An arginine stands out on one helix of the probable peptide methionine sulfoxide reductase, its long, charged side chain set among hydrophobic neighbours. This enzyme is the target for a nanobody of 116 residues. All structures and binding effects described here are computational estimates that only experiments could confirm.

Target sequence: MQIAIIAAGCFWGVQEVYLRKFIPAAAILKTSVGYTGGITADPTYKEVCTNTTNHAEALKIEFDEKLTSYDKIIEFFFAMHDPTTSNQQGNDIGTQYRSAIFTTNPEQATIAKRVMNEVQAKHYPNKKIVTQILPAGKWWDAEDYHQLYLEKNPDGYRCSSHFLRWNVFE

Starting nanobody: QVQLQESGGGLVQPGGSLRLSCAASGDVSSIVIMGWYRQSPGKQRELVATIFLSGFTEHVYSVKGRFTISRENAKNAWYLQMNSLKPEDTGVYYCHAYLILQPSSWGQGTQVTVSS

Structure prediction before any mutation:
Amino acid sequence: MQIAIIAAGCFWGVQEVYLRKFIPAAAILKTSVGYTGGITADPTYKEVCTNTTNHAEALKIEFDEKLTSYDKIIEFFFAMHDPTTSNQQGNDIGTQYRSAIFTTNPEQATIAKRVMNEVQAKHYPNKKIVTQILPAGKWWDAEDYHQLYLEKNPDGYRCSSHFLRWNVFE
Amino acid sequence: QVQLQESGGGLVQPGGSLRLSCAASGDVSSIVIMGWYRQSPGKQRELVATIFLSGFTEHVYSVKGRFTISRENAKNAWYLQMNSLKPEDTGVYYCHAYLILQPSSWGQGTQVTVSS
């Protein structure tokens, strides 16, 4: 079992896309949405939305290394959002919506940089990927209301930028 | 924690039908996604169908139109209706529950054999 931590805008849509579209689905053992990468402890959603904490809305993924790899988690991450906009995803503007990868060890940092370079070359020849690759710090689970929000509220807000841009699983 | 038990497997002729059941006990309210998987001899376990808390369902291409996943909330049970069965559908069928903020859980499996 490994942990991946990624930020790609509104975490409602990020959680939904991974749970519905990542293959094989059983490789995703557990997910939670939360806040990380910022400077305050015990943040609330309201505090994060002030744009003063530097926390990102993020997805924490526990995955089965026998069924998938960190490479595939990160390839999917790049395919499912726009990594070329600073502190913005779709119509969501703020530092909490930035593109970021929070690595849990040096090997993850190496893999994330390699995958980012490959995606940059293959898919974004005319735009710069601005994704931050940073060591993971303290993780803060978001309020229970936010967990699996779009499964609980199917008519809820979906970020228009959360869709697969290419086939990761060929 | 959640415990899952499959039932309804058996031997059936090609073109026949079976209905698999997955009964859940324990912290059943934590179940958000239920999936059916199958494993043929010598192959990896593969997804067959998924049903989400929202009621949204997905089926893999090879079973689309033949298999239907469903849920009966009053009984804490999930079903896989399998019609027009083919020898290629032979395998051990597992239900798999994705849980809110807990590790996922597998059932023990039920054998389905499609042969004349």

Numbering is sequential along each chain, with no antibody scheme applied. The arginine is target Arg20, in a site made of helices, loops and a strand. The starting nanobody, which has no reliably predicted binding mode, is the first running best.

## Design 1: Leu101 to Val

In the binder's third complementarity-determining region (CDR3), Leu101 to Val shortens a side chain with no established contacts. The design scores below the start. Neither version docks convincingly, so no contact explains the difference.

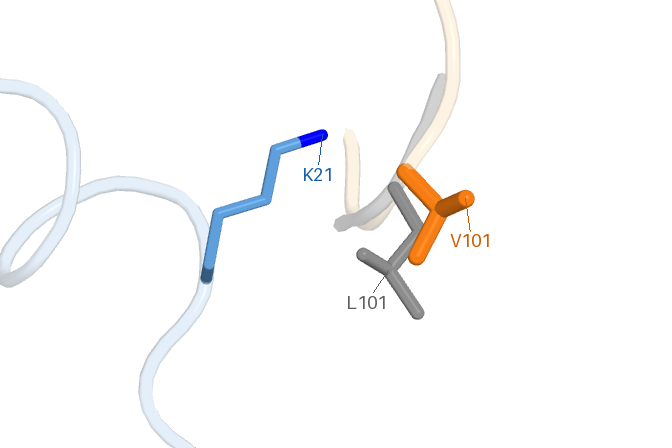
Leu101 to Val near target Lys21, with the old binder overlaid on the new pose, the old side chain gray, the new one orange and the target blue. Throughout, dashed lines are the polar contacts of just the one model drawn; some don't hold up in repeat predictions, and the text doesn't count them.

## Design 2: Phe52 to His

Phe52 to His places a more polar ring in CDR2, where the partners are likewise undefined. The result is a predicted loss, and the binding mode remains unresolved.

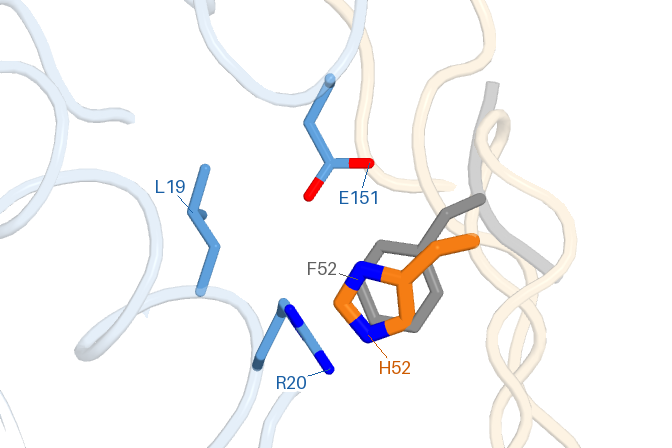
Phe52 to His beside target Leu19, Arg20 and Glu151.

## Design 3: Val32 to Tyr, Gln102 to Tyr

Val32 to Tyr in CDR1 and Gln102 to Tyr in CDR3 add rings at positions without assigned contacts. Together they score below the start. Placement is still uncertain, and neither mutation can be blamed individually.

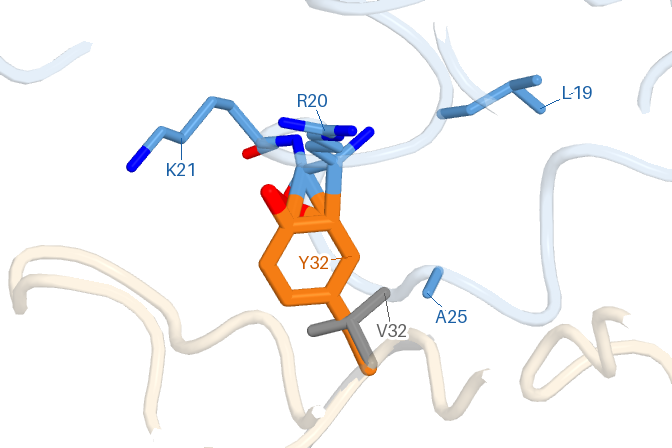
Val32 to Tyr near target Leu19, Arg20, Lys21 and Ala25, with the old binder overlaid on the new pose.

## Design 4: Tyr98 to Phe

Tyr98 to Phe removes the hydroxyl from a CDR3 ring whose partners are unknown. A large predicted gain follows, making this the running best.

The nanobody now adopts a well-defined pose, with its Phe98 against target Leu19, Ile28, Leu29, Lys30 and Thr31. This largely nonpolar patch probably suits a plain ring, whereas a buried hydroxyl would give up water without adequate compensation.

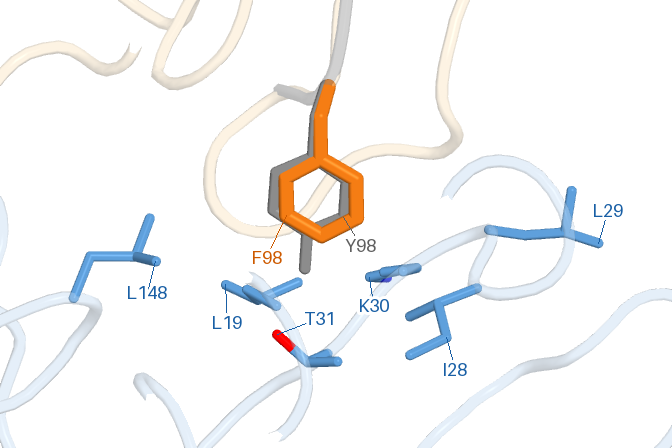
Tyr98 to Phe among target Leu19, Ile28, Leu29, Lys30, Thr31 and Leu148.

## Design 5: Ser54 to Tyr, Ser104 to Ile

Ser54 to Tyr changes a CDR2 residue that hydrogen-bonds to target Arg20 and Glu151 and rests against Glu151 and Pro154. Ser104 to Ile changes a CDR3 residue whose backbone hydrogen-bonds to that of target Leu29. The pair scores far below the running best. The pose becomes uncertain, perhaps because one or both replacements are too bulky.

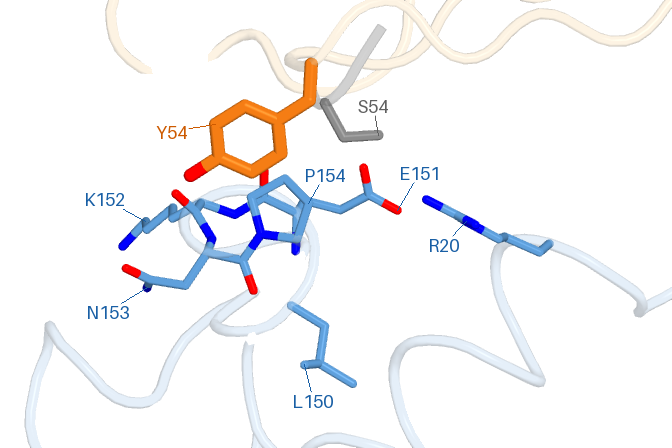
Ser54 to Tyr, overlaid on the earlier pose, near target Arg20, Glu151 and Pro154.

## Design 6: Leu101 to Asn

Leu101 to Asn replaces a residue that lies against target Ser32 and Gln147 and makes a backbone hydrogen bond to Lys30. The predicted loss is large.

Asparagine keeps the hydrogen bond but loses the packing, while binder Ile100 and Ser54 stop packing against target Gln147 and Glu151, respectively. A new salt bridge from binder Glu58 to target Lys21 does not compensate, nor does contact between binder His96 and target Ala26. A short amide seems a poor substitute for leucine's hydrocarbon surface.

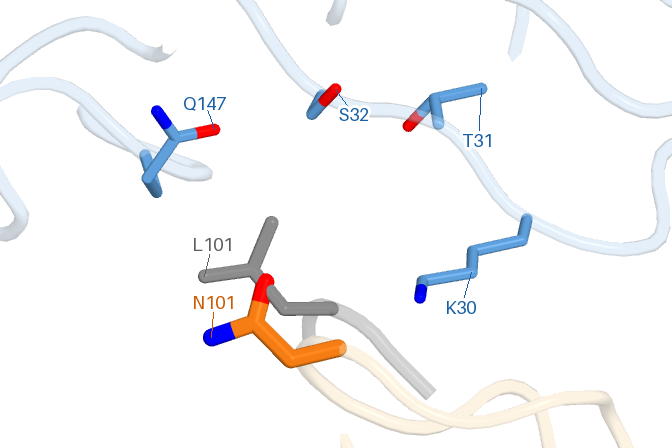
Leu101 to Asn beside target Lys30, Thr31, Ser32 and Gln147.

## Design 7: Ser54 to Lys, Ser104 to Ala

Ser54 to Lys alters the serine bonded to target Arg20 and Glu151, and Ser104 to Ala alters the one paired with target Leu29. This design scores far above the running best, and both mutations are carried forward with Phe98.

Binder Lys54 gives up the serine's hydrogen bonds and lies along target Lys152 and Pro154. Binder Ala104 keeps its backbone bond and adds packing against Leu29. Target Ile23 gains contacts with binder Ile33 and Leu47, and its backbone bonds to binder Tyr37. Meanwhile, binder Phe52, Phe56 and Phe98 leave target Glu151, Arg20 and Leu29, respectively. A closer fit around Ile23 may explain the gain, although the mutations' contributions cannot be separated.

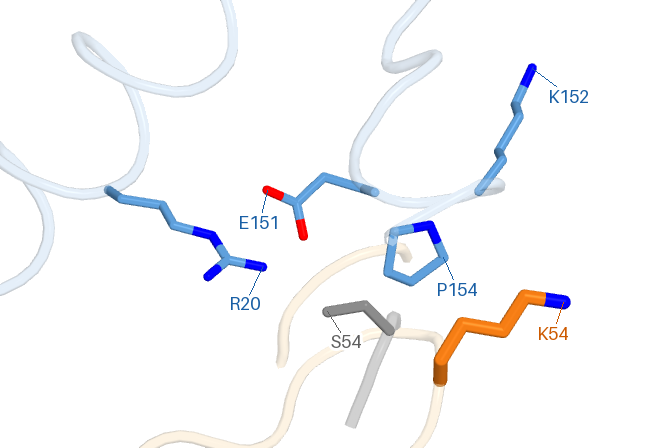
Ser54 to Lys with target Arg20, Glu151, Lys152 and Pro154.

## Design 8: Leu101 to Lys

Leu101 to Lys introduces a charge where leucine meets target Ser32 and Gln147. Predicted binding is essentially unchanged, and leucine stays. The lysine trades that packing for a salt bridge to target Asp144, apparently an even exchange.

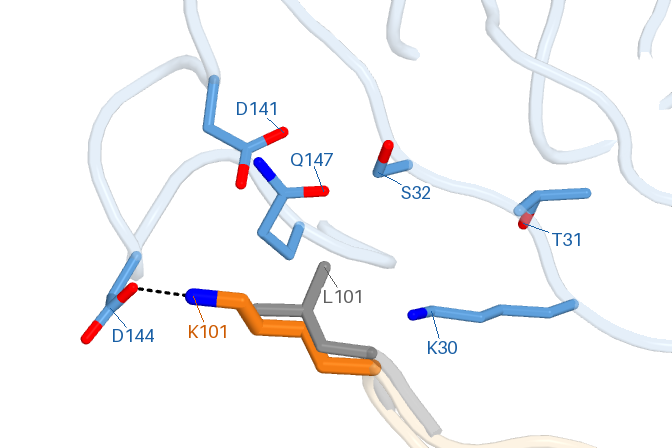
Leu101 to Lys near target Ser32, Asp141, Asp144 and Gln147.

## Design 9: Phe98 to Leu, Leu101 to Ile

Phe98 to Leu removes the ring seated among target Leu19, Ile28, Lys30 and Leu148, while Leu101 to Ile shifts a branch beside target Ser32 and Gln147. The combination brings a large predicted loss. No dependable pose remains, plausibly because leucine underfills the ring's site, though isoleucine may contribute.

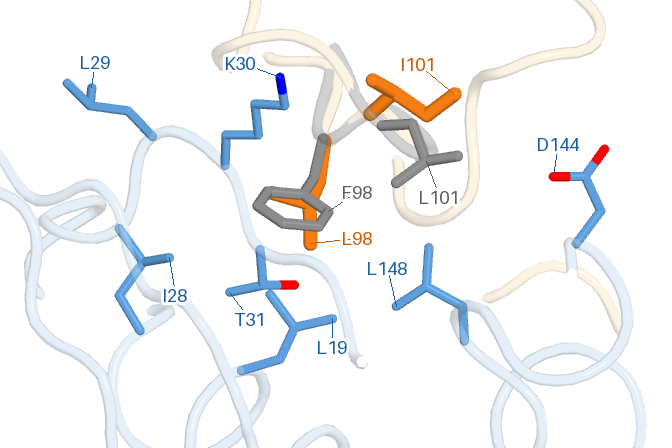
Phe98 to Leu and Leu101 to Ile, overlaid on the earlier pose, near target Leu19, Ile28, Lys30, Asp144 and Leu148.

## Design 10: Phe98 to Trp

Phe98 to Trp enlarges the ring within that same patch. It scores far below the running best.

Tryptophan touches target Leu19 and hydrogen-bonds to the Ile28 backbone, but loses the packing against Ile28, Lys30 and Leu148. Binder Val32 also parts from target Glu151. The larger ring probably cannot seat as phenylalanine does.

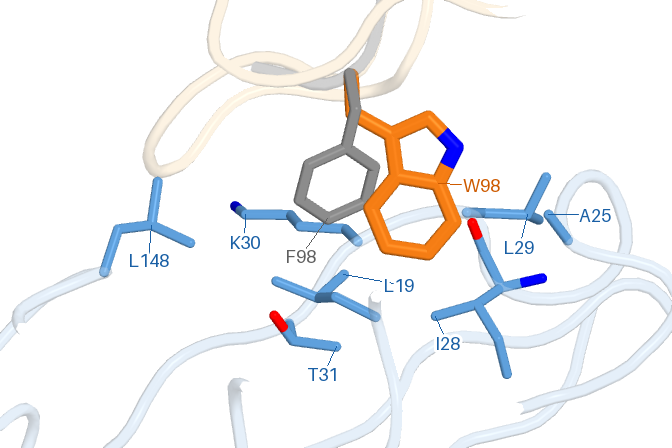
Phe98 to Trp among target Leu19, Ile28, Lys30 and Leu148.

## Design 11: Phe52 to Met, Leu99 to Phe

Phe52 to Met replaces a ring resting on target Arg20 and Ile23, and Leu99 to Phe enlarges a CDR3 residue that grazes target Leu148. The outcome is a large predicted loss. The binder can no longer be placed reliably, which could reflect methionine's flexibility, the added bulk or both.

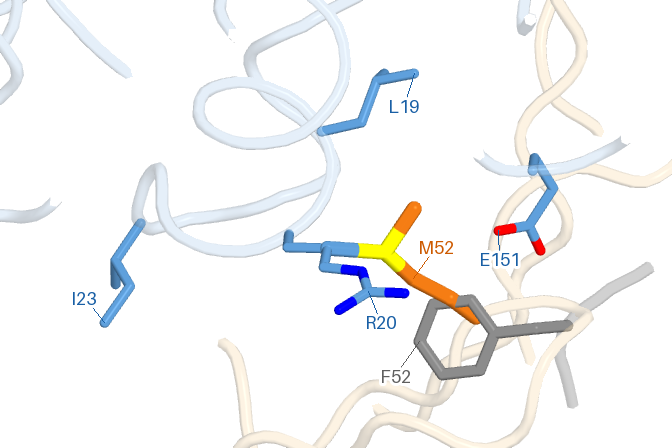
Phe52 to Met beside target Leu19, Arg20, Ile23 and Glu151.

## Design 12: Phe52 to Val

Phe52 to Val shrinks the side chain covering target Arg20 and Ile23. Alone, it scores far below the running best. The pose is no longer defined, and valine is probably too short to span those residues.

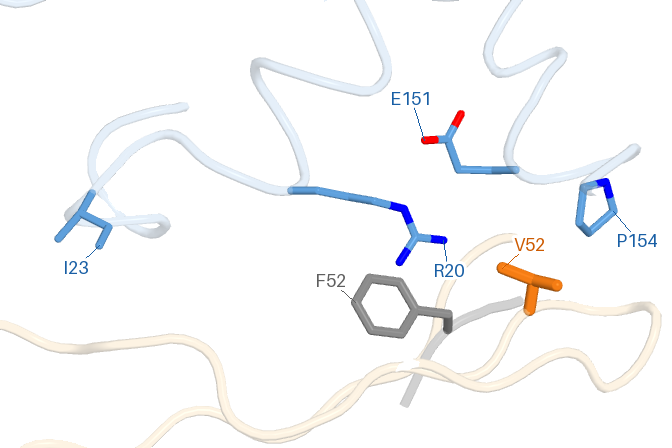
Phe52 to Val with target Arg20, Ile23, Glu151 and Pro154.

## Design 13: His96 to Ile

His96 to Ile changes a CDR3 residue that only brushes target Ala26. A large predicted loss results, with no trustworthy pose. So slight a contact does not explain this, but histidine may support the loop's shape.

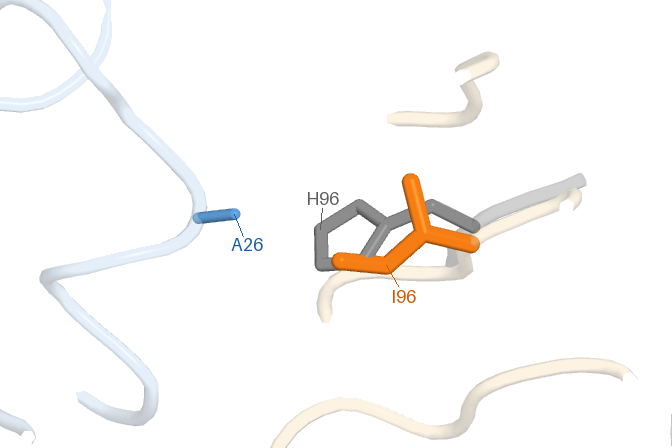
His96 to Ile beside target Ala26.

## Design 14: Ile100 to Phe, Gln102 to Phe

In CDR3, Ile100 to Phe affects a contact with target Gln147 and Leu148, and Gln102 to Phe a glancing one with target Leu29 and Lys30. The design scores far below the running best.

Both rings retain those partners, but binder Leu101, between them, loses target Ser32 and Gln147. Added bulk may displace this neighbour.

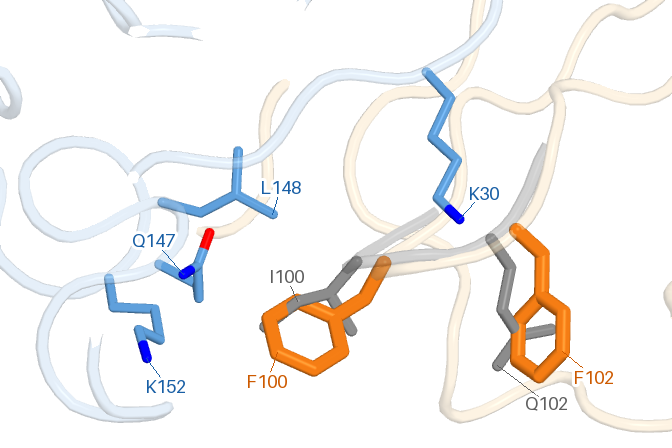
Ile100 to Phe and Gln102 to Phe near target Lys30, Gln147, Leu148 and Lys152.

## Design 15: Lys54 to Asp

Lys54 to Asp reverses the charge of the residue lying along target Lys152 and Pro154. This produces a large predicted loss.

Aspartate retains target Pro154 and forms a salt bridge with Arg20. Binder Leu53 gains contact with target Glu151, and binder Leu101 a backbone hydrogen bond to target Lys30. However, binder Ile33, Tyr37 and Leu47 all release target Ile23, suggesting that the new interactions come at the expense of a more valuable fit.

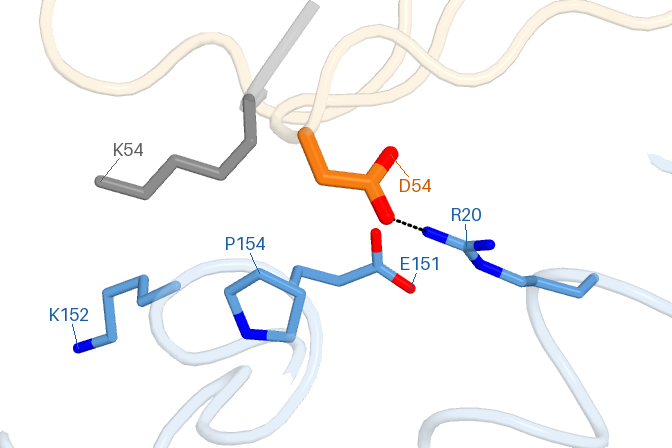
Lys54 to Asp with target Arg20, Glu151, Lys152 and Pro154.

## Design 16: Phe52 to Asn

Phe52 to Asn substitutes a small amide for the ring on target Arg20 and Ile23. It scores far below the running best. No clear binding mode survives, consistent with a need for a broad nonpolar face here.

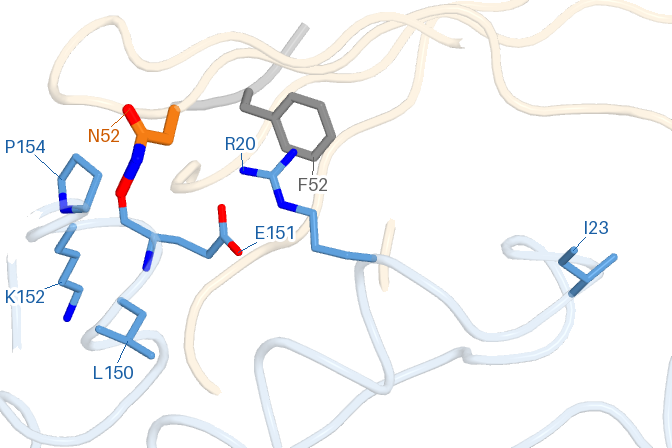
Phe52 to Asn near target Arg20, Ile23, Glu151 and Pro154.

## What the target wants

The best overall is design 7, which carries Ser54 to Lys, Tyr98 to Phe and Ser104 to Ala. It scores far above the start and has a confidently predicted interface.

Final sequence: QVQLQESGGGLVQPGGSLRLSCAASGDVSSIVIMGWYRQSPGKQRELVATIFLKGFTEHVYSVKGRFTISRENAKNAWYLQMNSLKPEDTGVYYCHAFLILQPASWGQGTQVTVSS

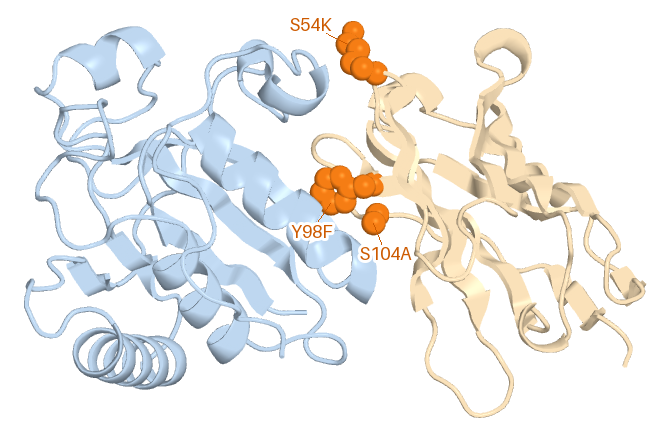
The final complex, with the target pale blue, the binder pale orange and the mutated side chains as orange spheres.

The predictions favor phenylalanine at binder position 98, against target Leu19, Ile28, Lys30 and Leu148, and at position 52, across target Arg20 and Ile23. They also favor a pose that gathers binder Ile33, Tyr37 and Leu47 around Ile23. That pose appears with the pairing of binder Lys54, beside target Lys152 and Pro154, and a small Ala104, bonded to the target strand at Leu29. Binder position 101 accepts leucine for packing or lysine for a salt bridge, and His96 is best retained.

The predictions disfavor a hydroxyl or larger ring at binder position 98, smaller or more polar residues at 52, aspartate at 54 and short side chains at 101. Bulky pairs at 54 and 104, or at 100 and 102, also fare poorly. On this modelled surface, a new hydrogen bond or salt bridge seldom repays lost hydrophobic packing.